A minibinder for an E2 ubiquitin-conjugating enzyme, swap by swap

The surface covered by this binder consisted of a helical stretch near the start of the target chain and two neighbouring loops. The target was an N-terminal E2 ubiquitin-conjugating enzyme, and the binder a helical protein of 73 residues. All structures and binding effects here were computed rather than measured, so experiments might show otherwise.

Target sequence: MESGLTTMAAMSPSKRRLQKELMSLIREPPPGVHVDGALAEQNLTQWIVHMEGAKGTLYEGELFQLQFKFSSKYPFDSPEVTFIGGNIPVHPHVYSNGHICLSILTEDWSPALSVQSVCLSIVSMLSSCKEKKRPPDNTFYVKTCNKNPKKTKWWYHDDSV

Starting binder sequence: QRRRRMQIREAKRLLREARKAFRKLLRESGNEELKEDAKFYLRLAKGYVEKDPVAAIRLFKELLGIIEAVLAQ

Co-folded model of the target and the binder:
């Protein structure tokens, strides 16, 4: 029987941070937020997070899926975060391909932020929506964008946030 | 304002501790990949001392904990 202490101590700083964040999110999730712990434990660099639209909002009762991908430089690099699956929310900062226009995922990222911080920000973004619509450049963006949302997000910085 | 100055001072204190621990890691550990990861981590965390001391404090404490655990084995 292998001890978990030796495995944890041998992890890179990036993966040790991710493991701690994962355990915290499993134990104390934000309301309506549920990480797939089994999948994340299999691959700490890619998580699936389920998110429910808050009561009293335009998204009440809707269920969304987020994919988080982490580079080896996390937490110095922001996570790559996209909506995936069959129900991508219709929102002025969310493209139909699931890309998210949110400044903390790009220029406002700080190593003091966390997956929990990002989840709370996305819930807040959804909850503050007054009209379900796509970004005005959605069709053009989806046809021309890079599949990696971190490489294309500065297009939104000038138009939204 | 005064709290931010206190946080920068604490971050600088932890930077000194992290540098000392890192030098000990270089001397005592045979794990070359960890040494390179720790070097990279320390360099990047140092860049936050003045612009985001809260982040720097967390990063240094995380690094110190990792080094301590490795050297205790």
């Amino acid at each position: 029987m292998e001890s978990g202490l030796t495995t944890m101590a041998a992890m890179s700083p990036s993966k040790r941070r991710l493991q701690k964040e994962l355990m915290s999110l499993i134990r104390e999730p934000p309301p309506g937020v549920h990480v797939d712990g089994a999948l994340a434990e299999q691959n700490l660099t890619q998580w699936i997070v389920h998110m429910e639209g808050a009561k009293g909002t335009l998204y009440e009762g809707e269920l969304f899926q987020l994919q988080f991908k982490f580079s080896s430089k996390y937490p110095f690099d922001s996570p790559e975060v996209t909506f995936i699956g069959g129900n991508i929310p219709v929102h002025p900062h969310v493209y139909s391909n699931g890309h998210i226009c949110l400044s903390i995922l790009t220029e406002d990222w700080s190593p003091a932020l966390s997956v929990q911080s990002v989840c709370l920000s996305i819930v807040s973004m959804l909850s503050s929506c007054k009209e379900k619509k796509r970004p005005p450049d959605n069709t053009f963006y989806v046809k021309t964008c890079n599949k990696n949302p971190k490489k294309t997000k500065w297009w939104y910085h000038d138009d939204s946030v | 304002q005064r709290r931010r100055r206190m946080q920068i001072r604490e971050a600088k204190r932890l930077l000194r501790e992290a540098r000392k621990a890192f030098r000990k890691l270089l001397r005592e550990s045979g794990n070359e990949e960890l040494k390179e990861d720790a070097k990279f981590y320390l360099r990047l965390a140092k860049g936050y001392v003045e612009k985001d001391p809260v982040a720097a404090i967390r990063l240094f404490k995380e690094l110190l904990g990792i080094i301590e655990a490795v050297l205790a084995q």

The binder's second and third helices faced the target, meeting its P13, R16 and R17 in the helical stretch, K73 and F76 in one loop, and P111 and A112 in the other. Each trial made one swap in the best binder so far, called the incumbent, and was judged against it.

Trial 1 made the swap Y48V, and the predicted verdict was strongly destabilizing for binding. On the binder's second helix, Y48 had rested against target F76 and P111. With valine, the binder could not be placed reliably, perhaps because so short a side chain could not span the two loops.

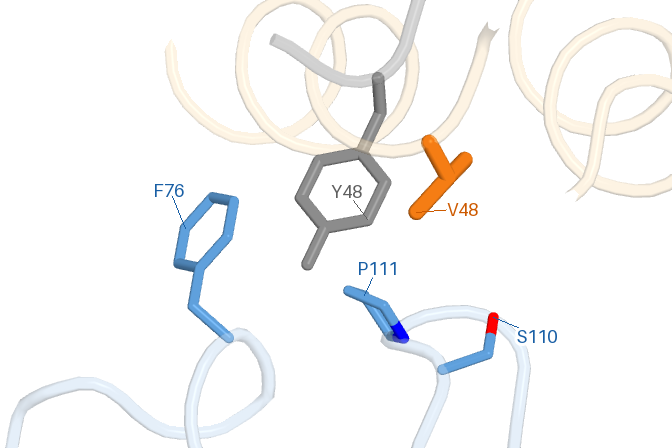
Y48V beside target F76, S110 and P111, with the old side chain gray, the new one orange and target residues blue. In every panel, a dashed line is a polar contact in that particular model; a bond that most other predictions lack is treated as absent in the text.

In trial 2, the E62R variant's predicted affinity decreased sharply. E62, on the binder's third helix, had formed a salt bridge with target R17, and the variant yielded no trustworthy complex. Reversing the charge probably turned an attraction into a repulsion between two arginines.

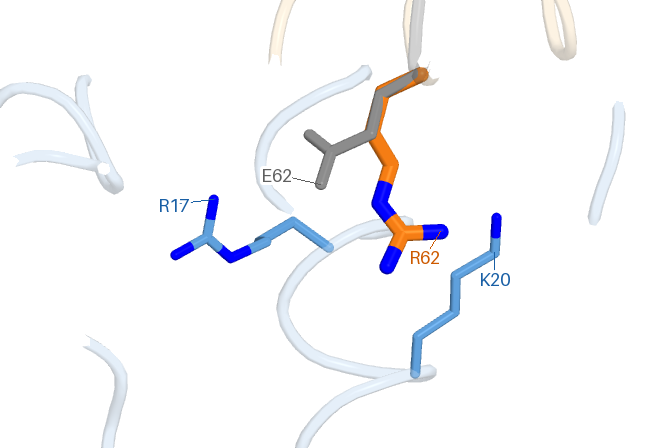
E62R laid onto the earlier design's pose, with target R17 and K20.

When it came to Y41W in trial 3, modelled binding got better. Tyrosine on the binder's second helix had touched target P13 and F76, and tryptophan kept both while adding P75. Aromatic faces fit well against proline rings, and the larger ring system likely covered more of this patch. The Y41W variant became the incumbent.

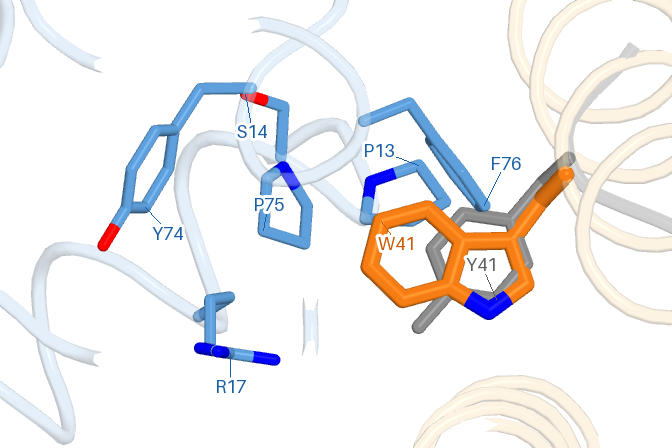
Y41W among target P13, S14, R17, Y74, P75 and F76.

In trial 4, the L44V variant seemed, by prediction, to bind less strongly than the incumbent. Both side chains reached target F76 from the second helix, and binder F40 now touched it too. The contacts alone did not explain the loss, though valine's poorer suitability for helices may have contributed.

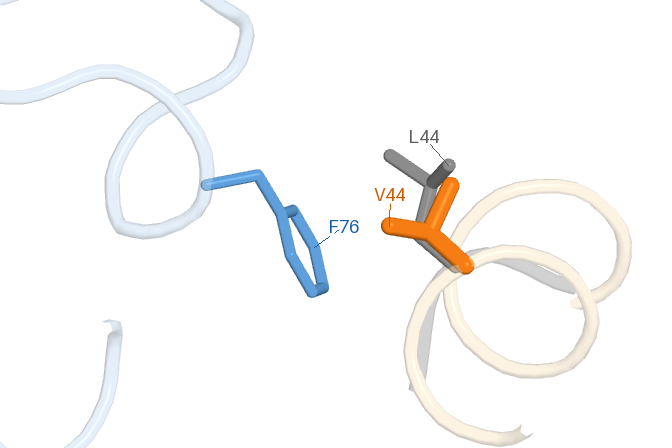
L44V next to target F76.

Trial 5 tested Y48I, and the computed consequence for complex formation was a large loss. Where tyrosine had lain against target F76 and P111, isoleucine left no dependable arrangement to inspect. Like valine, it is nonpolar and branches near the backbone, so hydrophobicity alone appeared insufficient here.

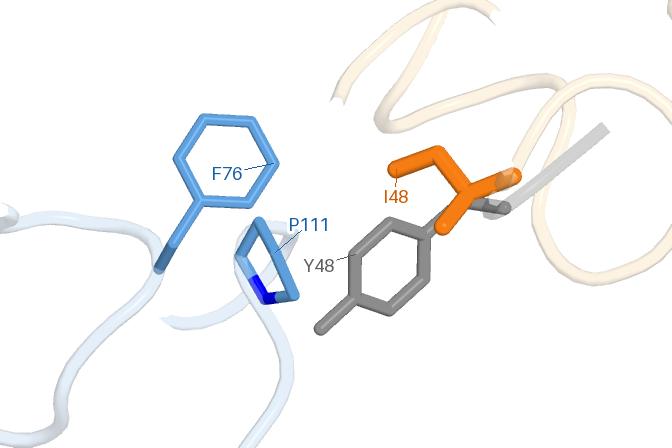
Y48I with target F76 and P111.

For L59Y in trial 6, the predicted verdict was severely destabilizing for binding. L59, on the binder's third helix, had nestled against target F76 and P111. With tyrosine the binder's placement became uncertain, possibly because a long, rigid ring did not fit the space leucine had occupied.

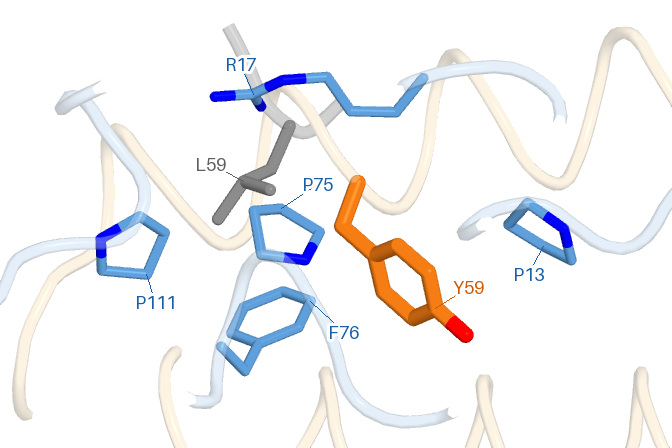
L59Y among target P13, R17, P75, F76 and P111.

In trial 7, the L44W variant's computed affinity decreased. Tryptophan retained the contact with target F76, while binder F40 gained one with F76 and binder V70 one with target A9. These additions left the decline unexplained, a reminder that touching more of a target need not mean fitting it better.

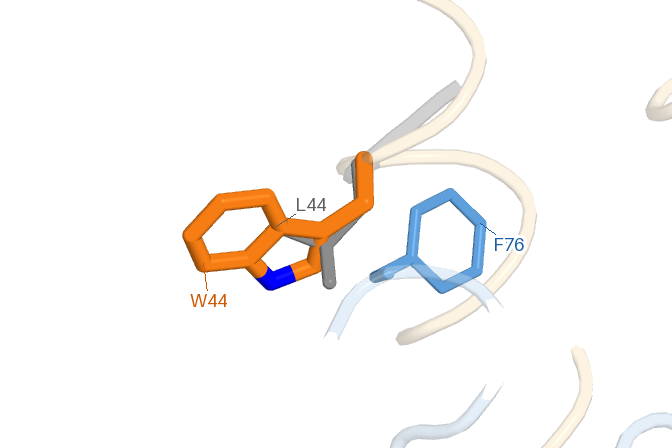
L44W beside target F76.

With L59W in trial 8, modelled binding got much worse. Leucine's fit against target F76 and P111 gave way to a complex too uncertain to interpret. A second large aromatic residue faring this way strengthened the inference that room at this position was limited.

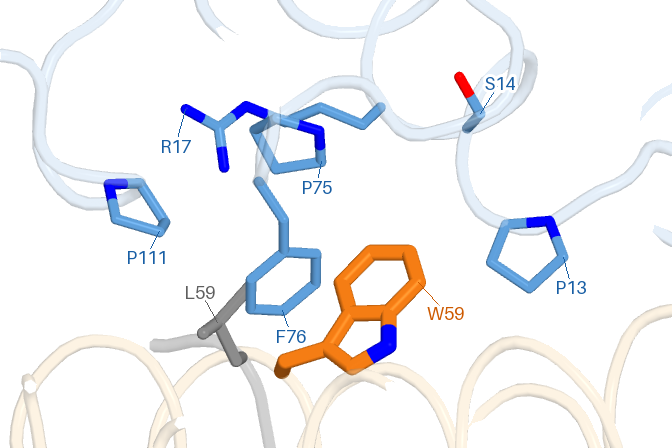
L59W among target P13, S14, R17, P75, F76 and P111.

In trial 9, the D37L variant was predicted to bind far less strongly than the incumbent. D37, on the binder's second helix, had leaned on target P13, and no convincing binding mode emerged with leucine. The old contact offered little explanation, since leucine ordinarily makes a reasonable neighbour for proline.

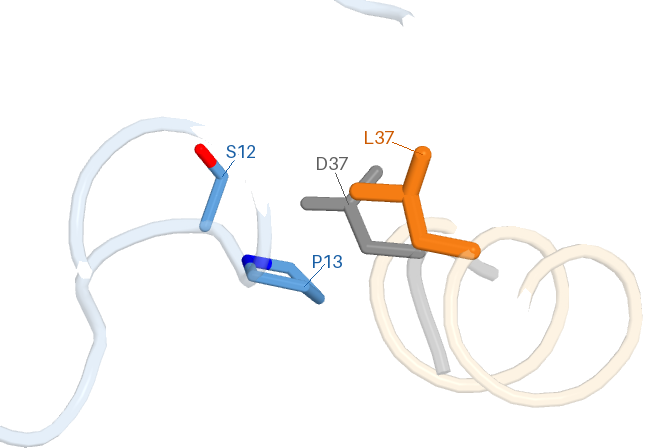
D37L near target S12 and P13.

Trial 10 tested I66F, and the computed consequence was a large gain in binding. From the third helix, phenylalanine met target P13 and R16, as isoleucine had. Its broad face may have fitted the proline ring and arginine side chain more fully. Elsewhere, binder W41 gained contact with target S14, and binder E62 settled against target R17. The new incumbent carried Y41W and I66F.

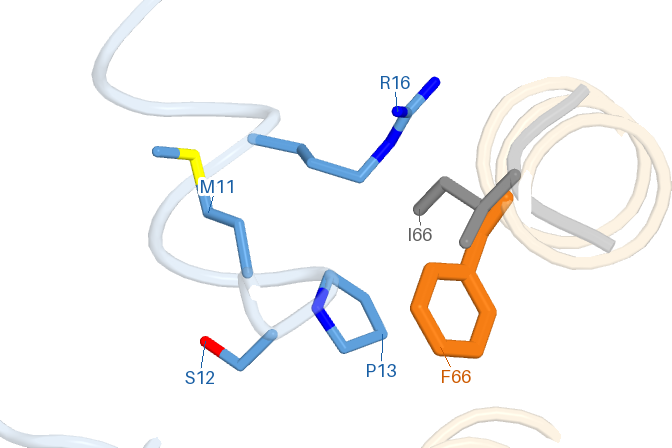
I66F with target M11, S12, P13 and R16.

For Y48F in trial 11, the predicted verdict was neutral for binding. Phenylalanine preserved the contacts with target F76 and P111, suggesting that the ring mattered and tyrosine's hydroxyl added little. A tie did not displace the incumbent, so tyrosine stayed.

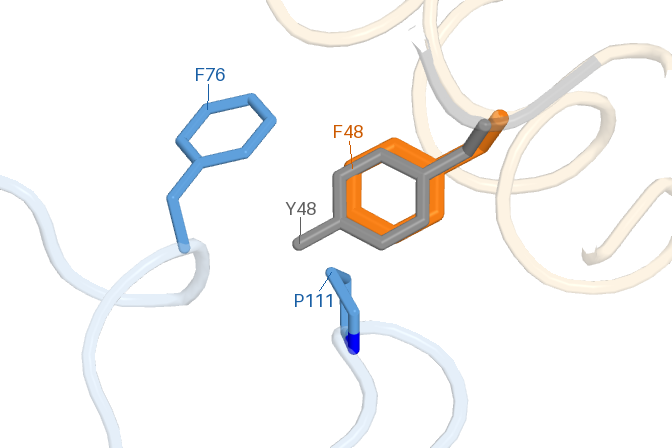
Y48F beside target F76 and P111.

In trial 12, the L59V variant's predicted affinity was roughly maintained. Valine still touched target F76 but no longer reached P111, while binder A45 picked up a contact with F76. The position apparently tolerated a smaller side chain much more readily than a larger one. Leucine was retained.

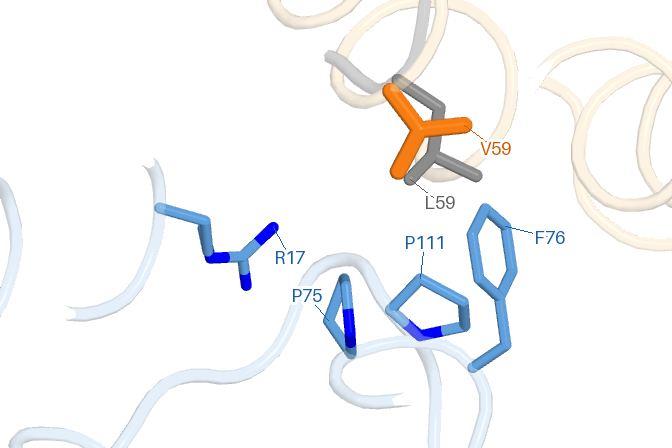
L59V with target R17, P75, F76 and P111.

When it came to A55L in trial 13, modelled binding got far worse. Leucine touched target P111 and A112 from the third helix, just as alanine had. However, binder D52 lost its hydrogen bond to target S110, and binder W41 and R58 lost their packing against target S14 and R17, respectively. The extra bulk probably wedged the surfaces apart.

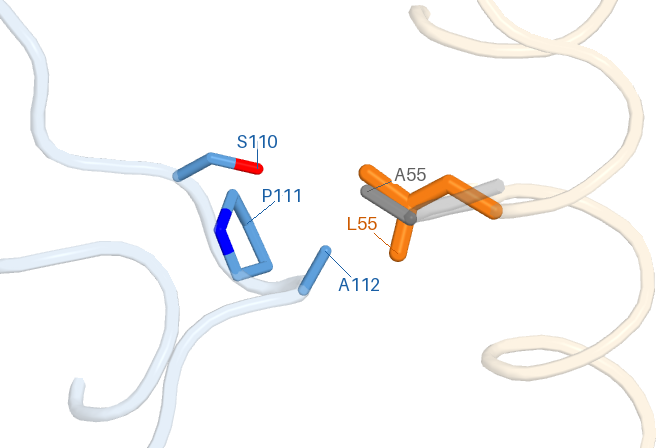
A55L next to target S110, P111 and A112.

Trial 14 repeated L59Y, now alongside I66F, and the variant seemed, by prediction, to bind far less strongly than the incumbent. Replacing the leucine that met target F76 and P111 again left no credible complex. The improvement at binder position 66 apparently could not offset the suspected crowding.

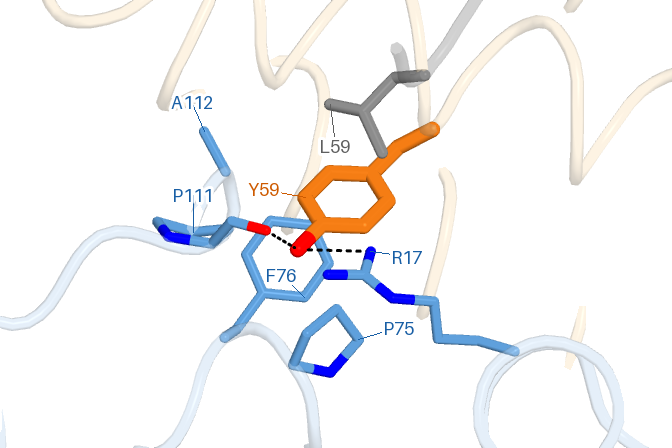
L59Y among target R17, P75, F76, P111 and A112.

Trial 15 tested L44Q, which made essentially no difference to computed binding. Glutamine kept the contact with target F76, binder F40 joined it there, and binder A55 lost touch with target P111. Glutamine may have mimicked leucine's size better than valine or tryptophan had, although those were tried on an earlier incumbent. Leucine stayed.

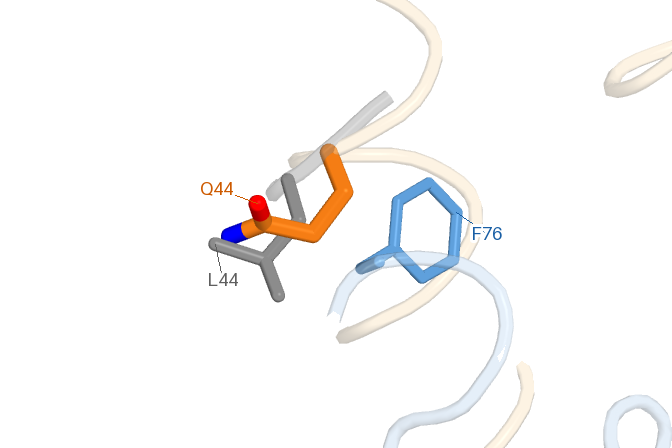
L44Q with target F76.

Trial 16 returned to Y48V, and the predicted verdict was strongly destabilizing for binding. This time the contacts could be read: valine only grazed target P111 and missed F76, whereas tyrosine had lain against both. That supported the idea that spanning the loops required a ring's reach.

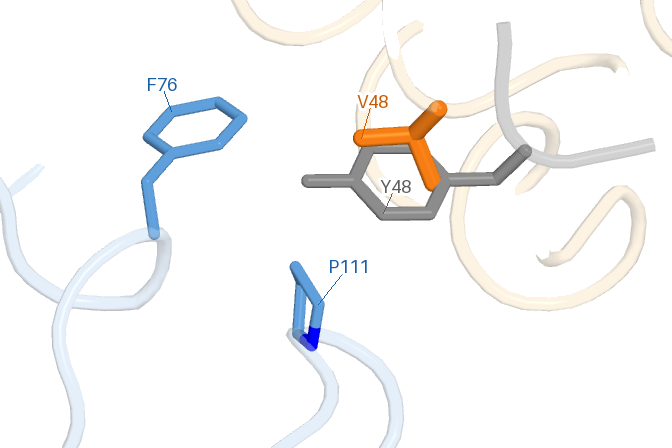
Y48V near target F76 and P111.

In trial 17, the R58I variant's predicted affinity increased. R58, on the binder's third helix, had hydrogen-bonded to the backbone of target A112, but had also pressed against target R17, bringing two positive charges together. Isoleucine simply rested on A112. Relief from repulsion, together with this nonpolar contact, plausibly outweighed the lost hydrogen bond. R58I joined the incumbent.

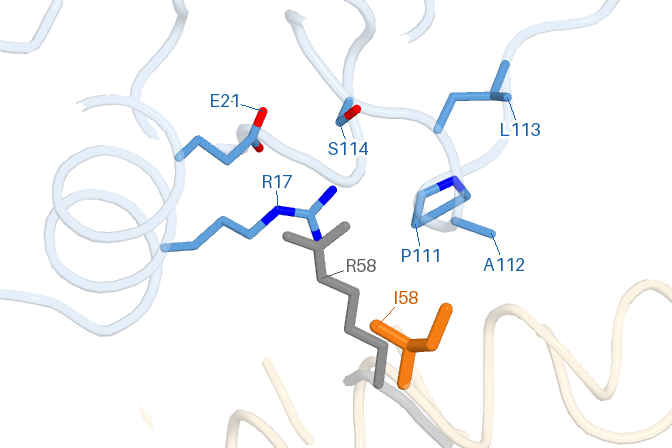
R58I among target R17, E21, P111, A112, L113 and S114.

With Q1S in trial 18, modelled binding stayed about where it was. Neither glutamine nor serine at the binder's N-terminal tip made lasting contact with the target, which likely explained the indifference. The swap was not kept.

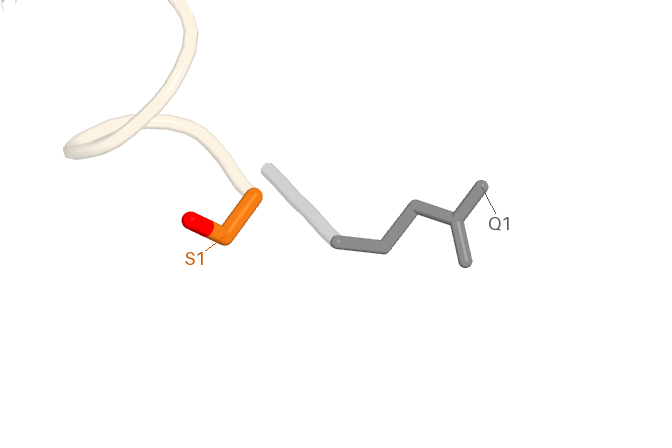
Q1S, with no target residue near enough to draw.

In trial 19, the E33Q variant was predicted to bind about as strongly as the incumbent. This position on the binder's second helix had no consistent target partner before or after, so its charge appeared to matter little. Glutamate remained.

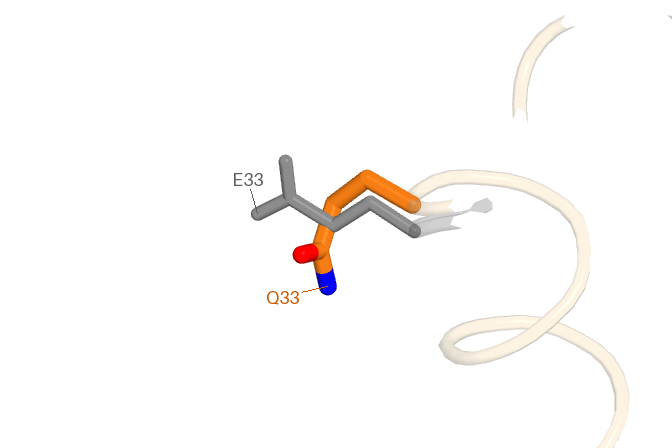
E33Q, with no target residue within drawing range.

The best design overall carried Y41W, R58I and I66F. It was predicted to bind far better than the starting binder, with a confidently modelled interface.

Final binder sequence: QRRRRMQIREAKRLLREARKAFRKLLRESGNEELKEDAKFWLRLAKGYVEKDPVAAIILFKELLGFIEAVLAQ

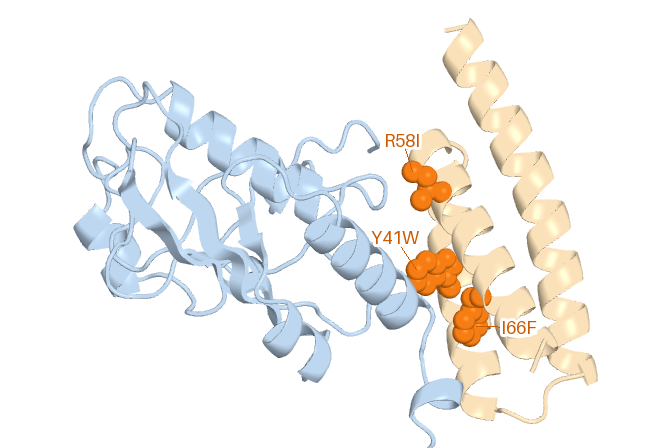
The whole final complex, with the target pale blue, the binder pale orange and side chains that differ from the start as orange spheres.

Taken together, the predictions favored aromatic rings laid over the target's prolines and F76. On the binder, that meant tryptophan at 41 against target P13, S14, P75 and F76, phenylalanine at 66 against target S12, P13 and R16, and tyrosine or phenylalanine at 48 spanning target F76 and P111. Around those rings, size appeared decisive: the binder did best with leucine or valine at 59, leucine or glutamine at 44, and a small alanine at 55.

Near target R17, the predictions favored a salt-bridging glutamate at binder position 62 and an uncharged isoleucine at 58. Aspartate was preferred to leucine at 37, and binder D52 supplied a hydrogen bond to target S110, although no swap tested it directly. The choices to avoid in the binder were positive charge facing target R17, valine or isoleucine at 48, valine or tryptophan at 44, and added bulk at 55 or 59.